# Shaping a nanobody against a DUF6291 protein

The target is a DUF6291 domain-containing protein from Bacillota, possibly just one domain of it.

Target sequence: MNRKKSFILYHDYRQHLELLSDEEKGKLLMALFEYSEDGVIPDFDGMLKMAFSFIKAQIDRDAAKYAAVCEKNRENIQRRWKKEDAEA

Starting nanobody, numbered sequentially along the chain: QVQLVESGGGLVQPGGSLRLSCAASGSTINFNLWGWYRQAPGEQRESVASMDSSGKASYADSVKGRFTISRDNAKNTVALQMNSLKPEDTAVYYCHAARYTAFGASHYWGQGTQVTVSS

Computed backbone of the complex, before any changes:
């Protein structure tokens, strides 16, 4: 399936991130990239662990939605090509 | 309805000790993060200590070795033992509990208890 080239940080996350130090915010950001790109799960604890797990869950849901849309689009394109071939 | 109530604050001399306690009441919500925050006048609230559901504790660098967070499951309380107190520890201390799920997060705060460290 097609992999997303991005992930979304929702405005609702701000309230959770504001509980983190600036250093923790930086660690979180890079961990989200590594997770989204390579599936790497960091060894975090405390609030940092909770923020990561919460955002990861949404990344996973968004990725599943994207994959479903890509599959539907592929099916529509293939159906159109089969129809055009039959008319030729 | 969940309520967090702090106790144990007060005035103490530098080098002294205080033990803060926080009782959770209301429903039997399974919190997965507990902590203590503090806020001095004109400053942002900052994390002091936290404990996750595995029992792992984390501390701000400024309090490591002096403060200890603990839970008493039988009493449904969380505590902060504060030793070797310094004037810079003067703040309102807030009990914090959270429940994170895959779909949402809820945060619960106590009303705060004043800790004043002054000679």
């Amino acid at each position: 399936m097609n992999r997303k080239k991005s992930f979304i940080l929702y405005h609702d996350y701000r309230q959770h991130l504001e509980l983190l130090s600036d250093e923790e915010k930086g660690k979180l950001l890079m961990a989200l990239f590594e997770y989204s790109e390579d599936g790497v799960i960091p060894d975090f604890d405390g609030m940092l662990k909770m923020a990561f797990s919460f955002i990861k869950a949404q990344i996973d849901r968004d990725a599943a939605k994207y994959a479903a849309v890509c599959e539907k689009n592929r099916e529509n394109i293939q159906r159109r090509w089969k129809k055009e071939d039959a008319e030729a | 309805q969940v309520q967090l109530v702090e106790s144990g604050g007060g005035l103490v001399q530098p080098g002294g000790s205080l033990r803060l306690s926080c009782a959770a009441s209301g429903s039997t919500i399974n919190f997965n993060l507990w902590g203590w925050y503090r806020q001095a006048p004109g400053e942002q609230r900052e994390s002091v200590a936290s404990m996750d559901s595995s029992g792992k504790a984390s501390y701000a660098d400024s309090v490591k070795g002096r403060f200890t967070i603990s839970r008493d499951n039988a009493k449904n309380t969380v505590a902060l033992q504060m030793n070797s107190l310094k004037p810079e520890d003067t703040a309102v201390y807030y009990c914090h509990a959270a429940r994170y799920t895959a779909f949402g997060a809820s945060h619960y705060w106590g009303q705060g208890t004043q800790v004043t460290v002054s000679s």

Every structure and outcome here is a computed prediction, not a measurement.

## K56N and Y100I

What happens when the nanobody takes K56N in CDR2 and Y100I in CDR3 together? Predicted binding is reduced, and the model cannot place the variant reliably. K56 forms a salt bridge with the target's D45, while Y100 hydrogen-bonds to the target's H16 and rests against its M47, M50 and F54. The swaps remove both a charge and an aromatic ring, so neither can be blamed alone.

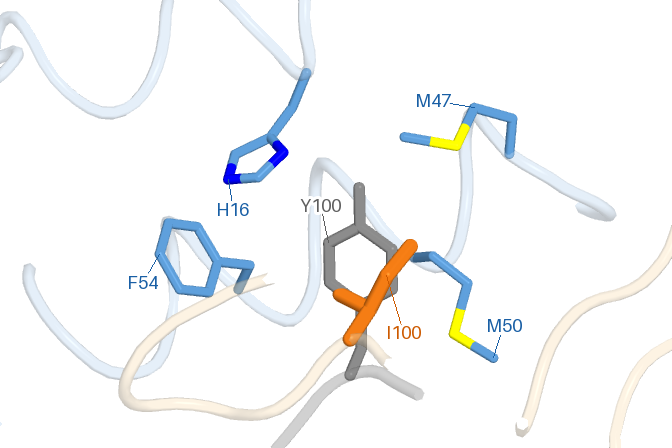
Y100I beside target residues H16, M47, M50 and F54, with the old side chain gray, the new one orange and the target's residues blue. Dashes in these pictures mark polar contacts in a single prediction; the discussion ignores those that don't recur across predictions.

## F103Y

Does adding a hydroxyl in CDR3 with F103Y matter? Predicted binding is essentially unchanged. Either ring lies against the target's R61, and the hydroxyl finds no evident partner. The starting sequence remains the working design.

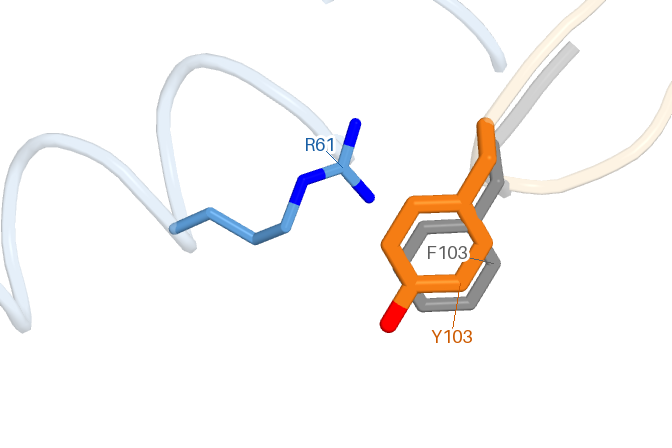
F103Y next to the target's R61.

## L33G

Can CDR1 give up a side chain through L33G? The variant ranks lower, with no dependable binding pose. L33 sits against the target's G46, M47 and M50. Glycine probably leaves that nonpolar surface uncovered and may also loosen the loop.

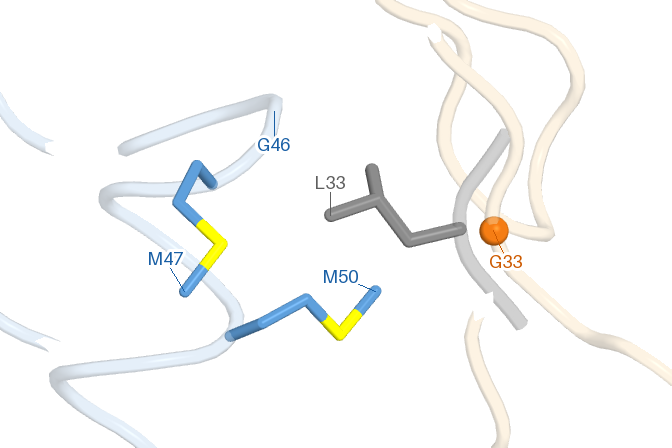
L33G, laid onto the earlier pose, with target residues G46, M47 and M50.

## L33N and Y100Q

How do two amides fare, L33N and Y100Q? The modelled interaction gets weaker, and the pose becomes uncertain. Both original residues touch the target's M47 and M50. Methionines offer amides little in return for shedding water, a plausible cost at either position.

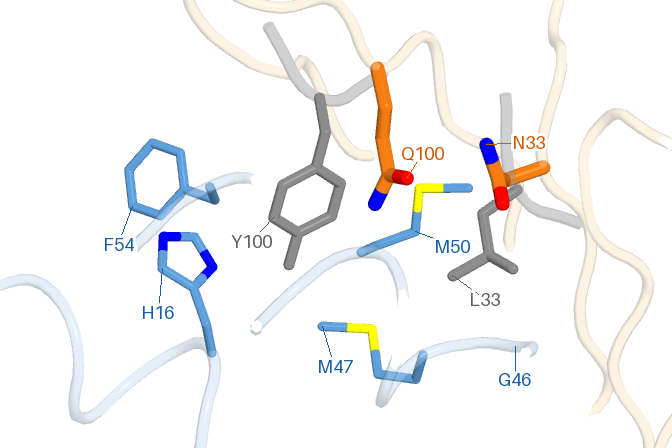
Y100Q and L33N, laid onto the earlier pose, with target residues H16, G46, M47, M50 and F54.

## S58L

What does a larger CDR2 side chain do in S58L? It is expected to reduce affinity, and no reliable arrangement emerges. S58 only grazes the target's loop at D45 and G46. Leucine may crowd that loop or suit its charge poorly, but such faint contacts do not settle the cause.

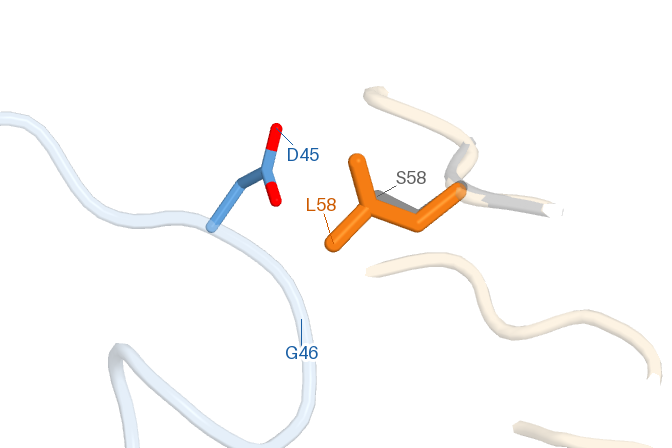
S58L, laid onto the earlier pose, with target residues D45 and G46.

## Y100N

Can a small polar residue stand in for tyrosine in Y100N? The variant is less likely to bind, by the model, which finds no convincing pose. Asparagine can hydrogen-bond, but it probably cannot replace the ring's broad contact with the target's H16, M47, M50 and F54.

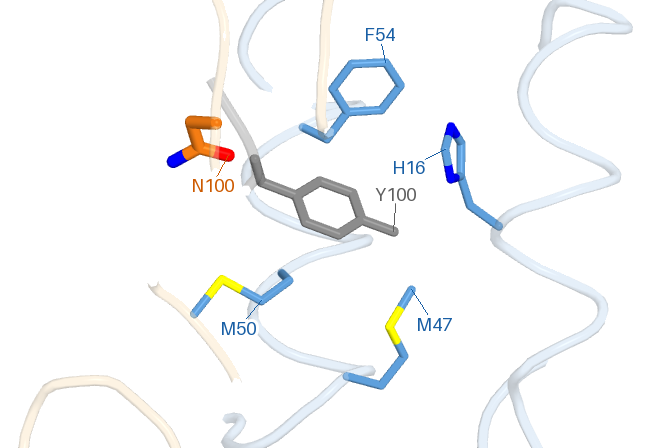
Y100N, laid onto the earlier pose, with target residues H16, M47, M50 and F54.

## L33N and G104E

What follows from pairing L33N with G104E in CDR3? This pair ranks lower, and its placement is unresolved. Asparagine replaces the leucine covering the target's G46, M47 and M50, while glutamate adds charge where glycine skims the target's F54. Either could be costly, and the starting sequence is still the working design.

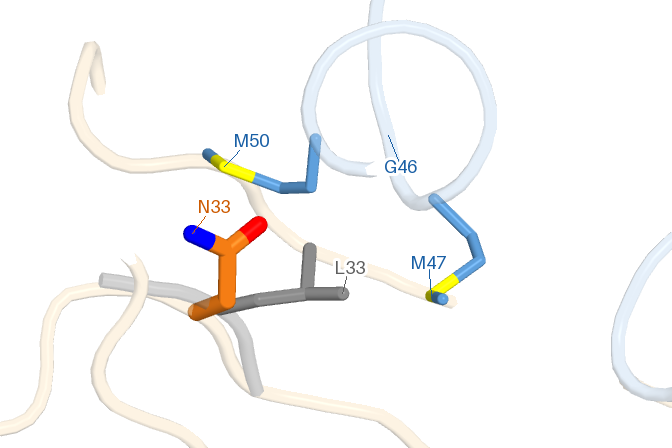
L33N, laid onto the earlier pose, with target residues G46, M47 and M50.

## A105M

What about lengthening a CDR3 side chain with A105M? The modelled interaction gets much stronger. Alanine scarcely reaches the target's H16 and F54, whereas methionine nestles against both, as well as M47 and M50. Its flexible, nonpolar chain appears to fill space that alanine leaves empty.

The neighbors adjust: the nanobody's A98 now meets the target's M50, its Y100 leaves the target's M47, and its D52 loses a salt bridge to the target's K49. The new packing seems to outweigh those losses, and A105M enters the working design.

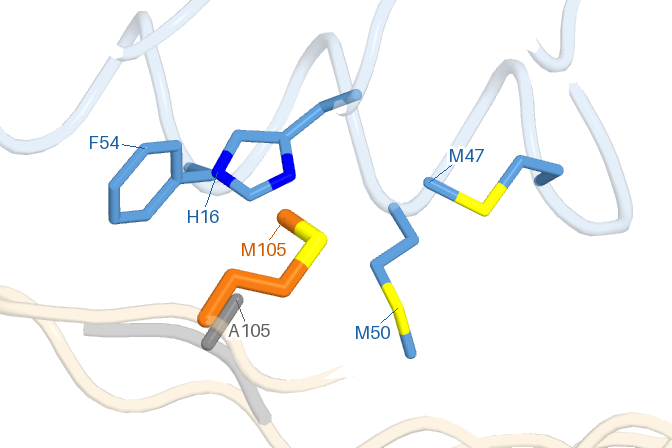
A105M among target residues H16, M47, M50 and F54.

## A102V

Is there room for a branched residue in CDR3 with A102V? Predicted binding is sharply reduced, leaving no trustworthy pose. A102 hydrogen-bonds through its backbone to the target's R61. Valine has the same backbone atoms, so its bulk may instead crowd the site or bend the loop away from that bond.

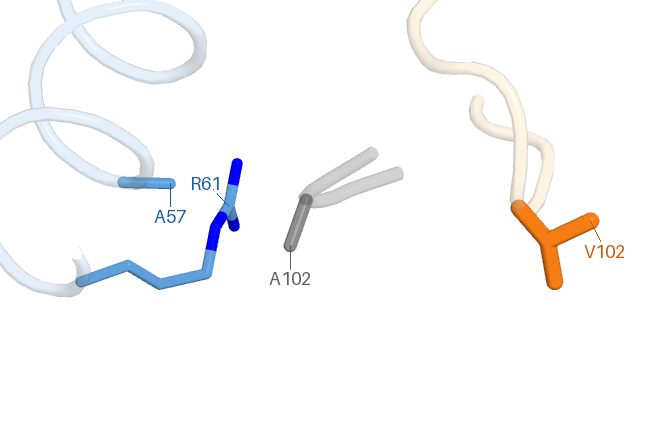
A102V, laid onto the earlier pose, with target residues A57 and R61.

## L33K

How does a positive charge fare in L33K? It ranks far lower, and the model settles on no clear pose. Lysine has a long hydrocarbon stem, but its charged tip probably suits the target's G46, M47 and M50 much less well than leucine does.

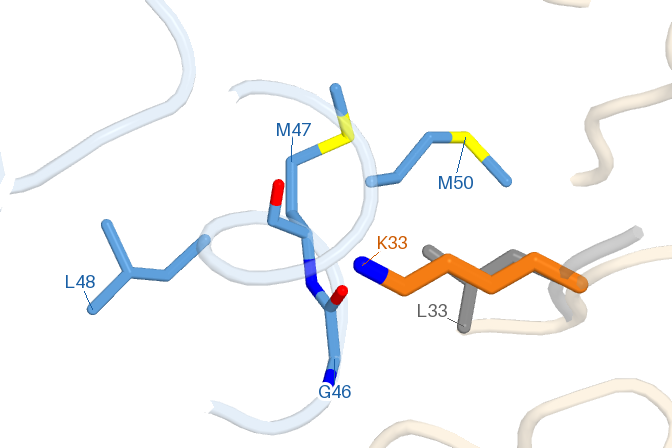
L33K, laid onto the earlier pose, with target residues G46, M47, L48 and M50.

## Y100R

And what does arginine do in Y100R? It is expected to reduce affinity greatly, and the nanobody adopts a different pose. In the working design, Y100 now lies along the target's M50, S53 and F54. R100 instead contacts the target's I41 and makes a backbone-to-backbone hydrogen bond with it. The move suggests that the original, largely nonpolar site accommodates this charge poorly.

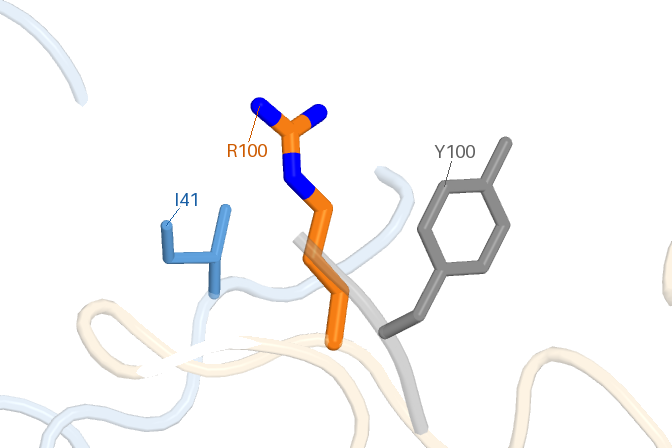
Y100R near the target's I41, with the old binder laid onto the new pose.

## L33S and F103G

What if two side chains shrink at once, through L33S and F103G? The variant is far less likely to bind, by the model, and has no well-defined pose. It gives up the leucine against the target's G46, M47 and M50 and the ring against its R61. The first loss echoes L33G, but this round cannot separate the two effects.

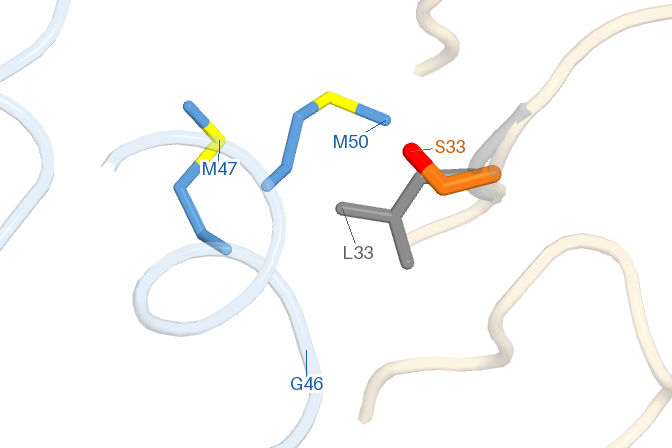
L33S, laid onto the earlier pose, with target residues G46, M47 and M50.

## Y100M

Does this site need an aromatic ring, or will Y100M serve? Predicted binding is improved. Methionine keeps the contacts with the target's M50 and F54 and drops the one with S53. No new partner explains the gain, though a flexible nonpolar chain may fit more comfortably beside the nanobody's M105. Y100M joins A105M in the working design.

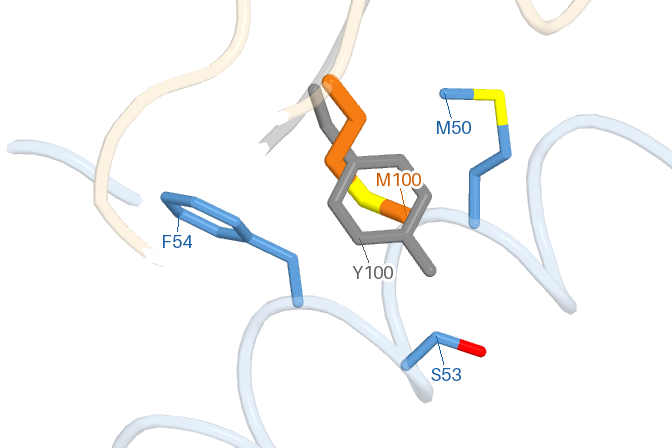
Y100M with target residues M50, S53 and F54.

## H107S

Can serine take over from histidine in CDR3 with H107S? The modelled interaction gets much weaker. H107 hydrogen-bonds to the target's H16 and leans on its L19 and M47, while serine only brushes L19.

The losses spread: the nanobody's Y37 and H96 come away from the target's L19, and its M105 from the target's F54. The salt bridge between the nanobody's D52 and the target's K49 returns without making up the difference. Histidine probably helps seat this whole side of the interface.

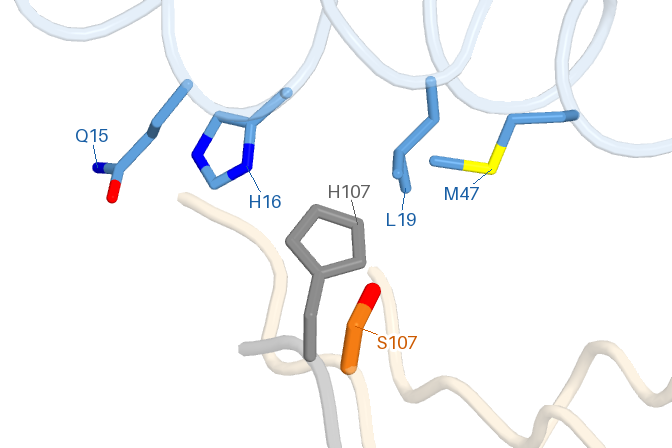
H107S with target residues Q15, H16, L19 and M47.

## F103I

What happens when a branched chain replaces the ring in F103I? The variant ranks about level with the working design and is not carried forward. Phenylalanine rests on the target's R61, whereas isoleucine makes only glancing contact with R61 and F54. Close ring contact here therefore seems dispensable.

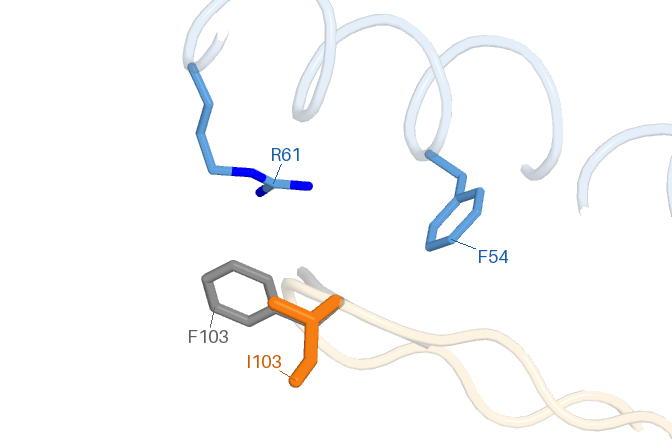
F103I near target residues F54 and R61.

## A98V and G104Q

How do A98V and G104Q act together in CDR3? The pair is expected to enhance affinity. Position 98 trades contact with the target's M50 for a light touch on M47, and Q104, like glycine, only skims the target's F54.

Elsewhere, the nanobody's framework Y37 gains a hydrogen bond to the backbone of the target's L19, while its N32 leaves the target's M50 and its H96 leaves L19. A subtle reseating may be responsible, but the local contacts explain little and neither swap can take sole credit. Both enter the working design.

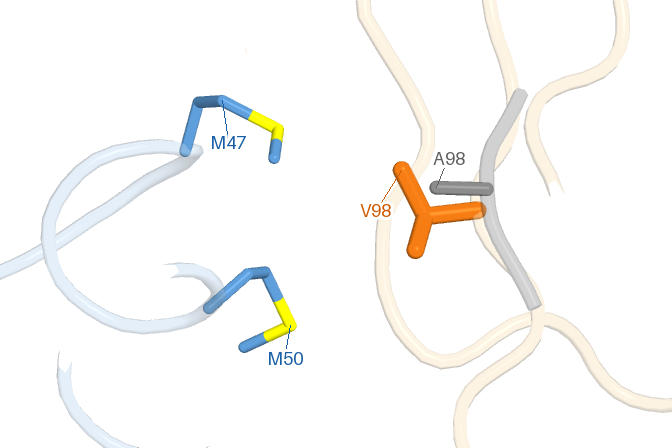
A98V near target residues M47 and M50.

## M100I

Does branching matter in M100I? The model sees no real change in binding, so methionine stays. Isoleucine meets the same target residues, M50 and F54, although the nanobody's Y37 loses its packing against the target's L19. This tolerance hints that K56N contributed to the first round's result, but the surrounding residues have changed since then.

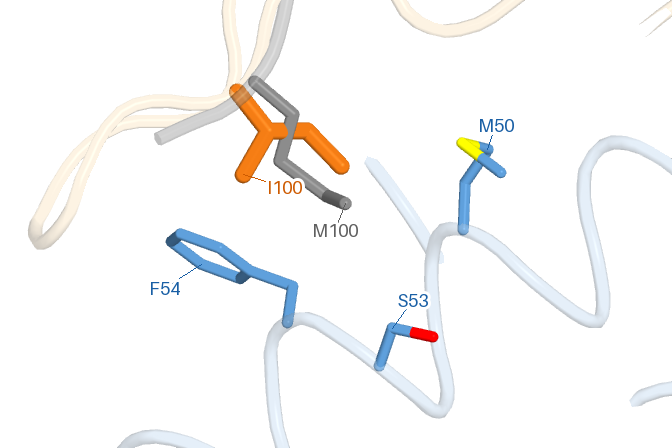
M100I with target residues M50, S53 and F54.

## The final design and what the target favors

The best design carries A98V, Y100M, G104Q and A105M. It ranks far above the start, and its interface is predicted with confidence.

Final sequence: QVQLVESGGGLVQPGGSLRLSCAASGSTINFNLWGWYRQAPGEQRESVASMDSSGKASYADSVKGRFTISRDNAKNTVALQMNSLKPEDTAVYYCHAVRMTAFQMSHYWGQGTQVTVSS

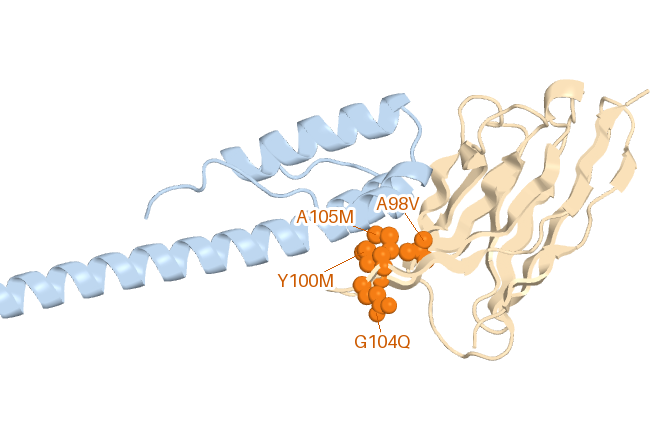
The final complex, with the target pale blue, the binder pale orange and side chains that differ from the start shown as orange spheres.

Above all, the predictions favor nonpolar cover for the target's helical M47, M50 and F54. On the nanobody, that means leucine at 33, a long methionine at 105, and methionine or isoleucine at 100. Glycine or lysine at 33 and asparagine or arginine at 100 each reduce predicted binding.

Around this core, the model favors histidine at nanobody position 107, hydrogen-bonded to the target's H16, with framework Y37 and W109 against the target's L19. A small alanine at 102 suits the backbone bond to the target's R61, while 103 accepts phenylalanine, tyrosine or isoleucine. The nanobody's V98 and Q104 are supported only as a pair, and its K56 keeps a salt bridge to the target's D45, though its value is never tested alone.

The predictions also argue against adding bulk with leucine at 58 or valine at 102, and against shrinking 107 to serine. Extra size pays off most clearly at 105, where a flexible side chain can reach the target's hydrophobic patch.